Biochemist: The target is a TetR family transcriptional regulator from Actinomycetes, and the binder is a nanobody.

Target sequence: MSERIIPDPEPDPYEDVSAALRDEFSEVHPATTVTRCIEAAHYGALEVTGHAHPGLVERIARKHLEVLALVASERG

Starting nanobody: EVQLVESGGGVVQPGGSLRLSCAASGFAFRTNQMYWYRQAAGIERELIASISSFGTKDYVKSVKGRFTISRDNSENTMYLQMNSLRAEDTGLYYCAKDGLGPFPIDPGNPSNMDYWGQGTLVTVSS

The predicted pose of the binder on its target:
Amino acid sequence: MSERIIPDPEPDPYEDVSAALRDEFSEVHPATTVTRCIEAAHYGALEVTGHAHPGLVERIARKHLEVLALVASERG
Amino acid sequence: EVQLVESGGGVVQPGGSLRLSCAASGFAFRTNQMYWYRQAAGIERELIASISSFGTKDYVKSVKGRFTISRDNSENTMYLQMNSLRAEDTGLYYCAKDGLGPFPIDPGNPSNMDYWGQGTLVTVSS
């Protein structure tokens, strides 16, 4: 006898991307900054290519996070 | 015209709960990451929680596990459920948005926000 499964809310298309990037930048960026860079990457990918899939968004967001980390680490 | 209006603040005892609301208008709420900040007397505004347009929720360590951010896109409203309140949570609570765009920004810097509400006061006292 199976339990009735309540449908999950619509899945976050970037859940796995978020988890990966939070882990990668855990000593450098707060989670909120990681999430904001993913959102920027999503809309940027849509504007440039017309598509925003997780692999592309992850690559763009990583570059964003690297740029923000570099700016934060350099003498002003 | 972008407007953000906070409500739900008040006086509560330590250990108590409050639910804040942020009513948004004048922009595409559904596609915007939204933020809660707070400001204690004599201190700069600090980011405490955010929720992405995809529903991804993020919190600073001091509130994680006690506060829950949420949004209702059909009502253009963001919420902050605050449980287990402490004296150090006393302050003026603001909702905010940055400019929508592909620009990387650091939400930890309040200067990166384009729009703010007027704030709702939360006082935690015995």
């Amino acid at each position: 006898m199976s339990e009735r499964i309540i449908p999950d809310p619509e899945p976050d298309p970037y859940e796995d991307v978020s988890a990966a990037l939070r882990d990668e930048f855990s000593e450098v960026h707060p989670a909120t900054t990681v999430t904001r860079c993913i959102e920027a990457a999503h809309y940027g990918a849509l504007e440039v290519t017309g598509h925003a899939h997780p692999g592309l968004v992850e690559r763009i967001a990583r570059k964003h996070l690297e740029v923000l980390a570099l700016v934060a680490s350099e003498r002003g | 015209e972008v407007q953000l209006v906070e409500s739900g603040g008040g006086v509560v005892q330590p250990g108590g709960s409050l639910r804040l609301s942020c009513a948004a208008s004048g922009f595409a709420f559904r596609t915007n990451q939204m933020y809660w900040y707070r400001q204690a007397a004599g201190i700069e505004r600090e980011l405490i929680a955010s929720i992405s347009s995809f529903g991804t929720k993020d919190y600073v360590k001091s509130v994680k596990g006690r506060f829950t951010i949420s949004r209702d896109n059909s009502e253009n409203t963001m919420y902050l459920q605050m449980n287990s309140l402490r004296a150090e949570d006393t302050g003026l609570y603001y909702c905010a948005k940055d400019g929508l765009g592909p620009f990387p920004i650091d939400p930890g810097n309040p200067s990166n926000m384009d729009y703010w509400g007027q704030g709702t006061l939360v006082t935690v006292s015995s």

Where is the site?

Structural biologist: Mostly on helices, around target T32, R36, E39 and Y43, plus the loop from D12 to Y14. Numbering is sequential along each chain, not by an antibody scheme. Nothing here is measured; structures and binding effects alike are computed.

Biochemist: The first trial makes G101→S/F103→P in the binder's CDR3. What happens?

Structural biologist: G101 grazes target R36 and A40, and F103 has a backbone hydrogen bond with R36. The pair is predicted to weaken binding. Neither new residue keeps a steady contact, perhaps because the loop changes shape.

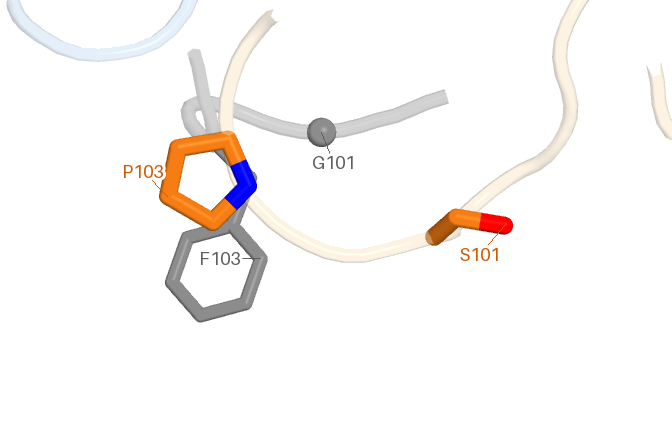
G101→S/F103→P, with no target residue near enough to draw; close-ups show old side chains gray, new ones orange and target residues blue. Dashes in these pictures mark polar contacts in a single prediction; some don't hold up in repeat predictions, and the text doesn't count them.

Biochemist: What about I105→L/P107→L, further along CDR3?

Structural biologist: Both original residues rest against target R36, and P107 also meets T32 and T33. The calculation disfavors the change. L107 keeps those partners, but L105 leaves R36, and binder F103 and D106 lose their hydrogen bonds, suggesting a shifted loop.

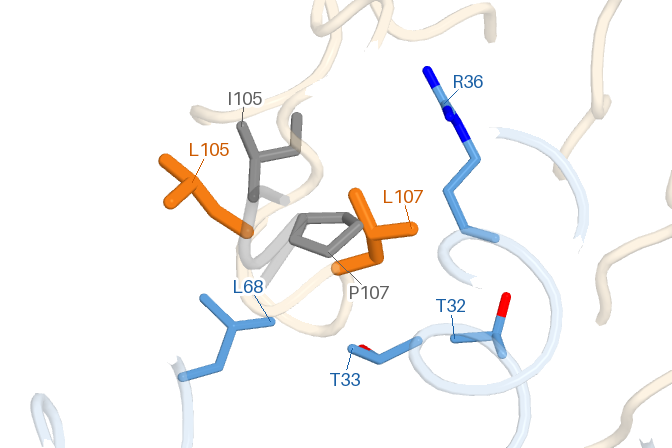
I105→L/P107→L beside target T32, T33, R36 and L68.

Biochemist: And N32→S/Y35→F in CDR1?

Structural biologist: Binder N32 brushes target E39, while Y35 lies against target T32. This is predicted to stabilize the complex, and it becomes the incumbent, the design on which trials now build. S32 still brushes E39, and F35 only skims target R36, so the contacts don't explain the gain.

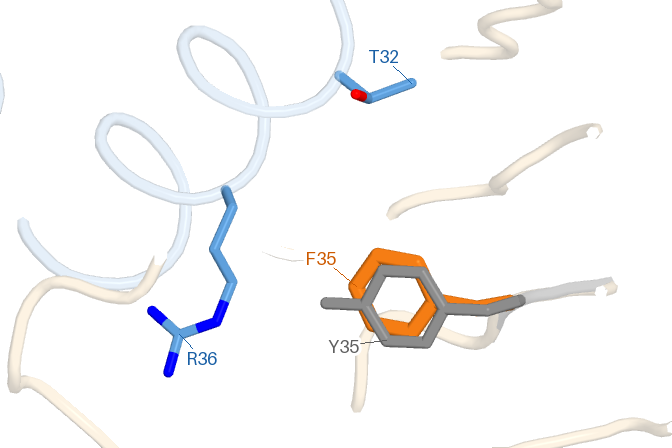
Y35→F with target T32 and R36.

Biochemist: How does D58→S/L100→H fare?

Structural biologist: D58 in CDR2 forms a salt bridge with target R22, hydrogen-bonds to T35 and touches A31 and T32; L100 in CDR3 grazes target R36. It is a predicted loss. H100 remains marginal, while S58 keeps the packing but neither polar link, so losing the carboxylate is the likely cost.

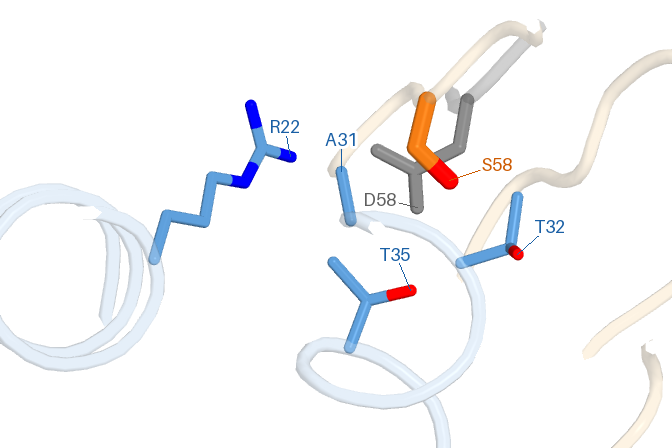
D58→S with target R22, A31, T32 and T35.

Biochemist: What does I105→E/N109→Q do in CDR3?

Structural biologist: I105 leans on target R36, and N109 has no stable partner. The pair is expected to reduce affinity sharply. No reliable pose emerges, so new contacts are unknown; putting a charge where a hydrophobic side chain packs may be costly.

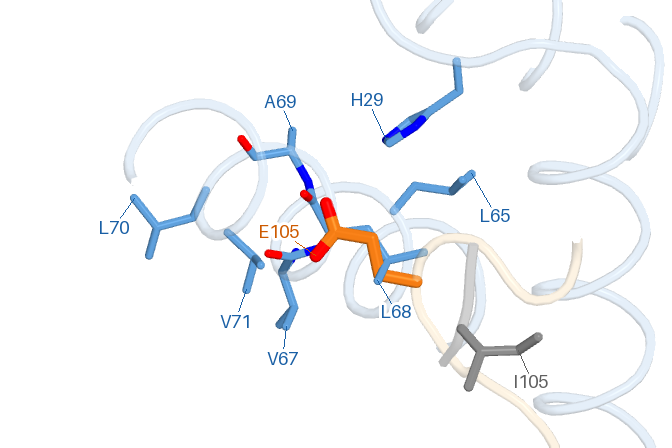
I105→E laid onto the earlier pose, near target H29, L65, L68 and V71.

Biochemist: And F54→Y/G101→P?

Structural biologist: F54 in CDR2 sits against target Y14 and H42, and in the incumbent G101 has a backbone hydrogen bond with target R36. This is predicted to destabilize the complex greatly. Y54 trades H42 for target P13, and P101 loses the bond. Either the added hydroxyl or the stiffer backbone could be responsible.

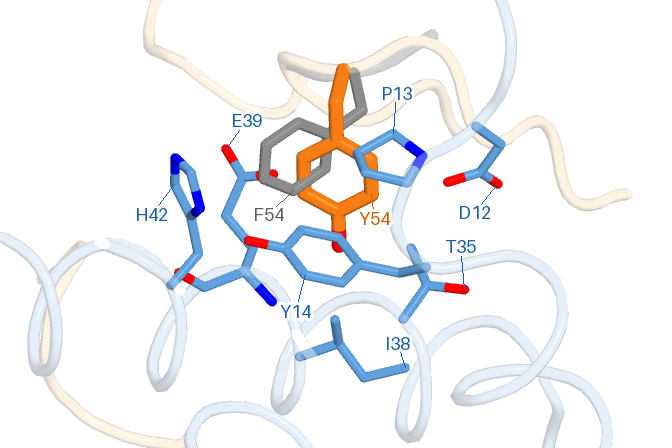
F54→Y among target P13, Y14, E39 and H42.

Biochemist: What if the pairing is S32→H/F54→Y?

Structural biologist: Binder S32 only skims target E39, while F54 meets target Y14 and H42. The calculation strongly disfavors it. H32 has no steady contact, and Y54 again leaves H42, lying against target P13, Y14 and E39. That suggests the hydroxyl fits poorly, though neither trial isolates it.

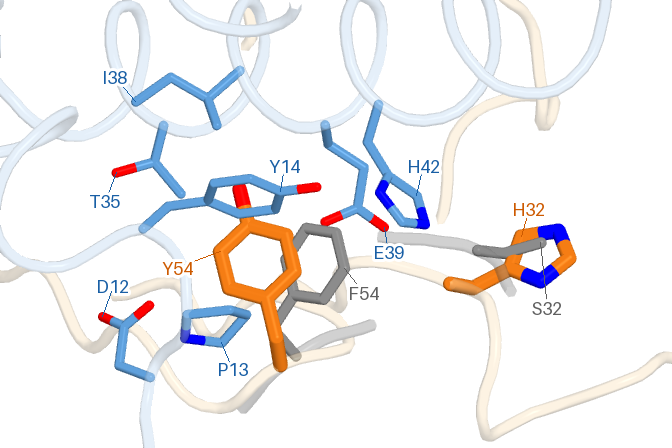
S32→H/F54→Y with target P13, Y14, E39 and H42.

Biochemist: How about S32→N/Q33→P in CDR1?

Structural biologist: Beside the lightly engaged S32, binder Q33 rests on target R36 and has a backbone hydrogen bond with E39. The predicted loss is large. N32 grazes E39; P33 touches it without the bond and leaves R36, and binder F103 loses its bond too. Proline's lack of a backbone NH may contribute.

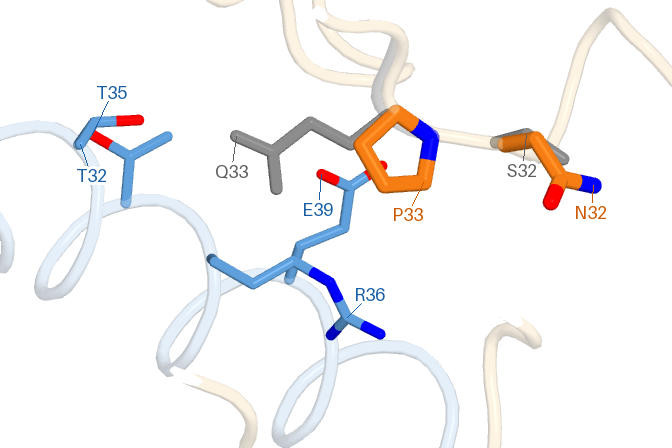
S32→N/Q33→P facing target T32, T35, R36 and E39.

Biochemist: And Q33→R/F103→I?

Structural biologist: Both original residues engage target R36, Q33 by packing and F103 through a backbone hydrogen bond. Binding is predicted to weaken greatly. The variant cannot be placed with confidence; repulsion between the new arginine and R36 is one possibility.

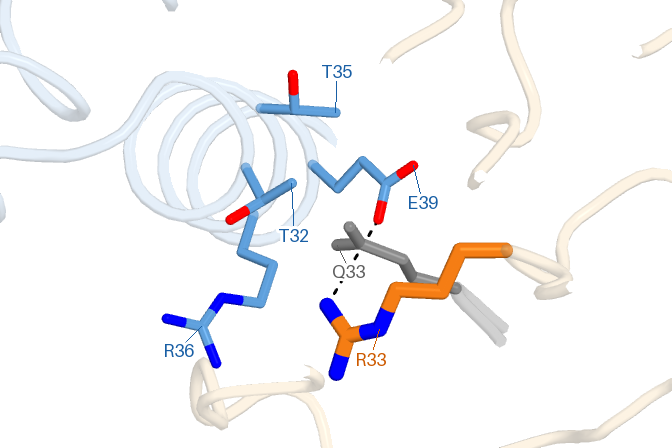
Q33→R near target T32, T35, R36 and E39.

Biochemist: What comes of Q33→A/S53→T?

Structural biologist: Q33 spans target R36 and E39, while S53 in CDR2 hydrogen-bonds to target E39 and Y43. This is expected to reduce affinity substantially. T53 keeps those bonds, whereas A33 hardly reaches E39. Lost contact at binder position 33 seems the likelier cause, although threonine's extra methyl may also matter.

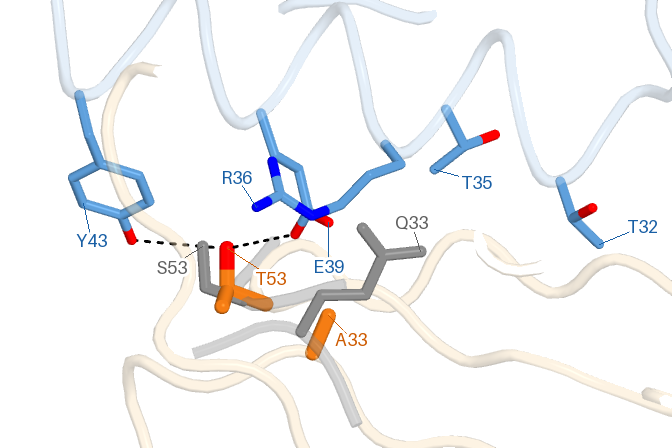
Q33→A/S53→T with target R36, E39 and Y43.

Biochemist: And S32→H/F103→D?

Structural biologist: Binder S32 brushes target E39, and F103 makes its backbone bond with target R36. The pair is heavily disfavored by the calculation. There is no dependable pose to explain why, but exchanging an aromatic ring for a small acid might unsettle CDR3.

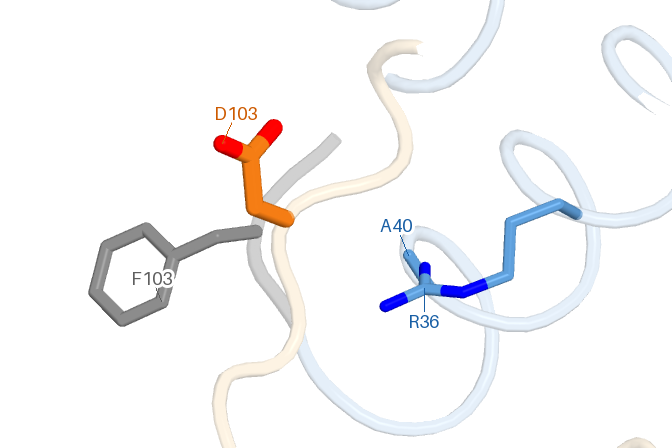
F103→D laid onto the earlier pose, beside target R36 and A40.

Biochemist: What about Q33→W/F54→I?

Structural biologist: Q33 contacts target R36 and E39, and F54 contacts target Y14 and H42. This is predicted to destabilize the complex severely, leaving its arrangement uncertain. Tryptophan may crowd the helix, and isoleucine lacks a flat face for those aromatic partners.

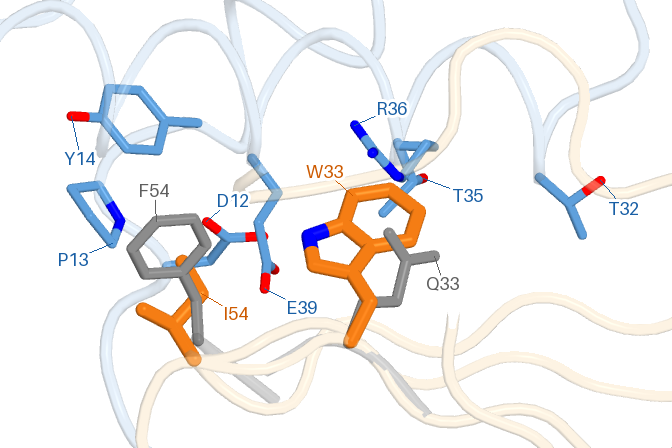
Q33→W/F54→I laid onto the earlier pose, with target P13, Y14, R36 and E39.

Biochemist: How does T31→M/S53→H turn out?

Structural biologist: T31 in CDR1 lies against target Y43, and S53 bonds to both Y43 and E39. It is a large predicted loss. M31 adds a backbone bond with Y43, while H53 presses against target E39, H42 and Y43 but loses serine's bond to Y43. The ring may be too bulky here.

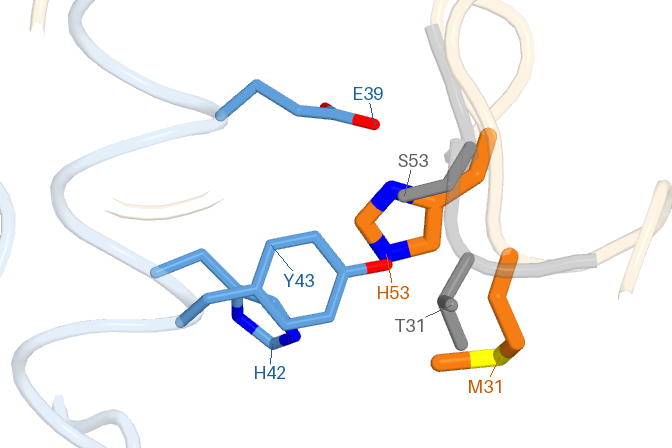
T31→M/S53→H beside target E39, H42 and Y43.

Biochemist: And S50→E/I105→T?

Structural biologist: S50 in CDR2 grazes target T32, and I105 rests on target R36. The pair is expected to reduce affinity steeply, and no trustworthy pose results. Glutamate may not fit serine's space, and threonine offers less hydrophobic surface than isoleucine.

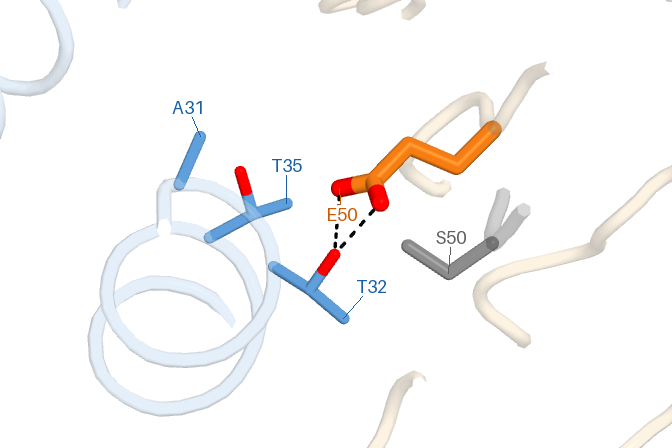
S50→E near target A31, T32 and T35.

Biochemist: What happens with S32→N/Q33→E?

Structural biologist: Binder S32 skims target E39, while Q33 bonds to it and leans on target R36. This is predicted to weaken binding greatly. The new contacts cannot be assigned, but repulsion from E39 could outweigh any attraction to R36.

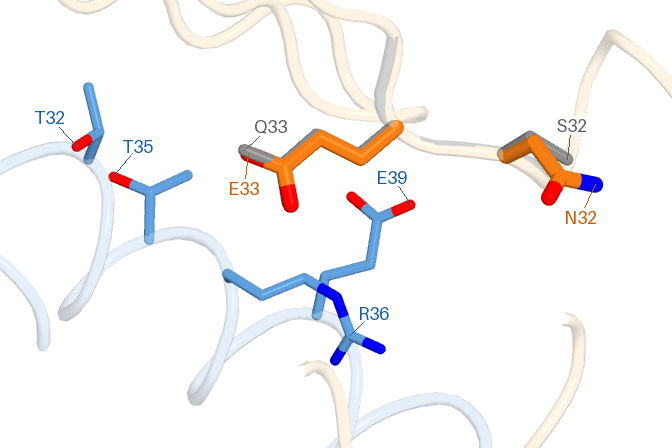
S32→N/Q33→E laid onto the earlier pose, facing target T35, R36 and E39.

Biochemist: And D98→N/D106→N in CDR3?

Structural biologist: D98 forms a salt bridge with target R36, and D106 hydrogen-bonds to target T33. The calculation strongly disfavors the pair and settles on no clear pose. Asparagine is about the size of aspartate, so charge probably matters at one or both positions.

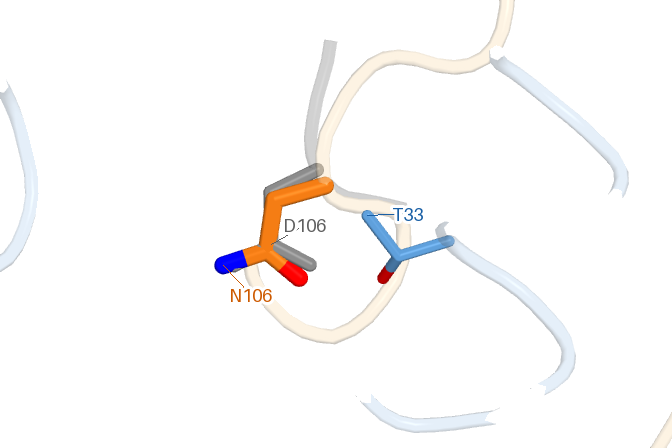
D106→N laid onto the earlier pose, beside target T33.

Biochemist: What about Q33→M/F35→Y?

Structural biologist: Binder Q33 engages target R36 and E39, and F35 just reaches R36. This is expected to enhance affinity, and it becomes the incumbent. M33 keeps the backbone bond with E39 and lies along target T35, R36 and E39. The restored Y35 makes only light contact, and binder S50 regains a hydrogen bond to target T32. Flexible, nonpolar methionine plausibly suits the carbon-rich parts of those helix side chains, though the two substitutions aren't separated.

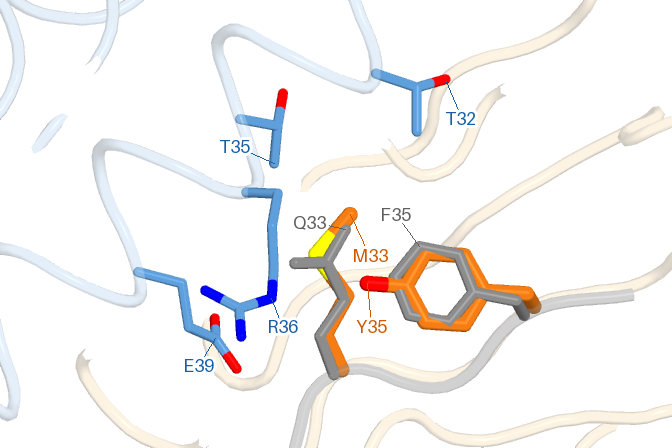
Q33→M/F35→Y with target T32, T35, R36 and E39.

Biochemist: And D98→N/P102→L?

Structural biologist: D98 pairs with target R36, while P102 in CDR3 skims target A40, Y43, G44, E47 and H64. The change is predicted to destabilize the complex. L102 settles against Y43, G44 and E47, but N98 loses the salt bridge, which probably outweighs the added packing.

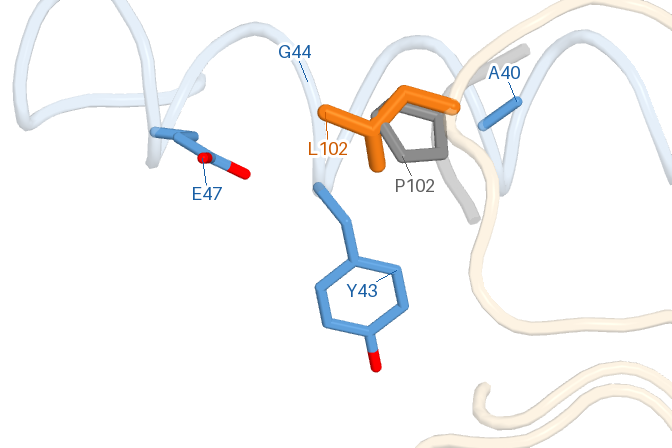
P102→L beside target A40, Y43, G44 and E47.

Biochemist: Which design comes out best overall?

Structural biologist: The one carrying N32→S/Q33→M, with binder position 35 back to tyrosine. It is a large predicted gain over the start, with a confidently modelled interface.

Final sequence: EVQLVESGGGVVQPGGSLRLSCAASGFAFRTSMMYWYRQAAGIERELIASISSFGTKDYVKSVKGRFTISRDNSENTMYLQMNSLRAEDTGLYYCAKDGLGPFPIDPGNPSNMDYWGQGTLVTVSS

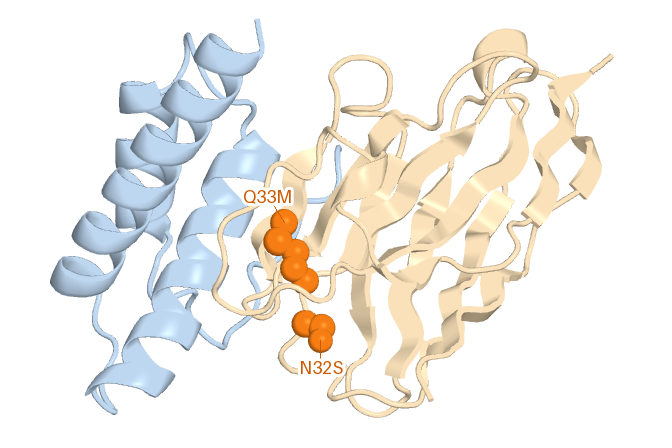
The whole final complex, with the target pale blue, the binder pale orange and side chains that differ from the start as orange spheres.

Biochemist: So what does this target want from a binder?

Structural biologist: The predictions favor surrounding target R36 with an acid at binder position 98, nonpolar packing from M33, I105 and P107, and backbone hydrogen bonds at G101 and F103. In CDR2 they favor a small hydroxyl at 53 for target E39 and Y43, phenylalanine at 54 for target P13, Y14 and H42, and aspartate at 58 for target T35. Binder S50 and D106 add hydrogen bonds to target T32 and T33, respectively.

Because substitutions come in pairs, individual blame remains an inference. Still, the predictions argue against charge, proline, alanine or tryptophan at binder position 33, extra bulk at 53, tyrosine at 54, neutralizing D98, and replacing G101, F103 or I105 in the loop that wraps around target R36.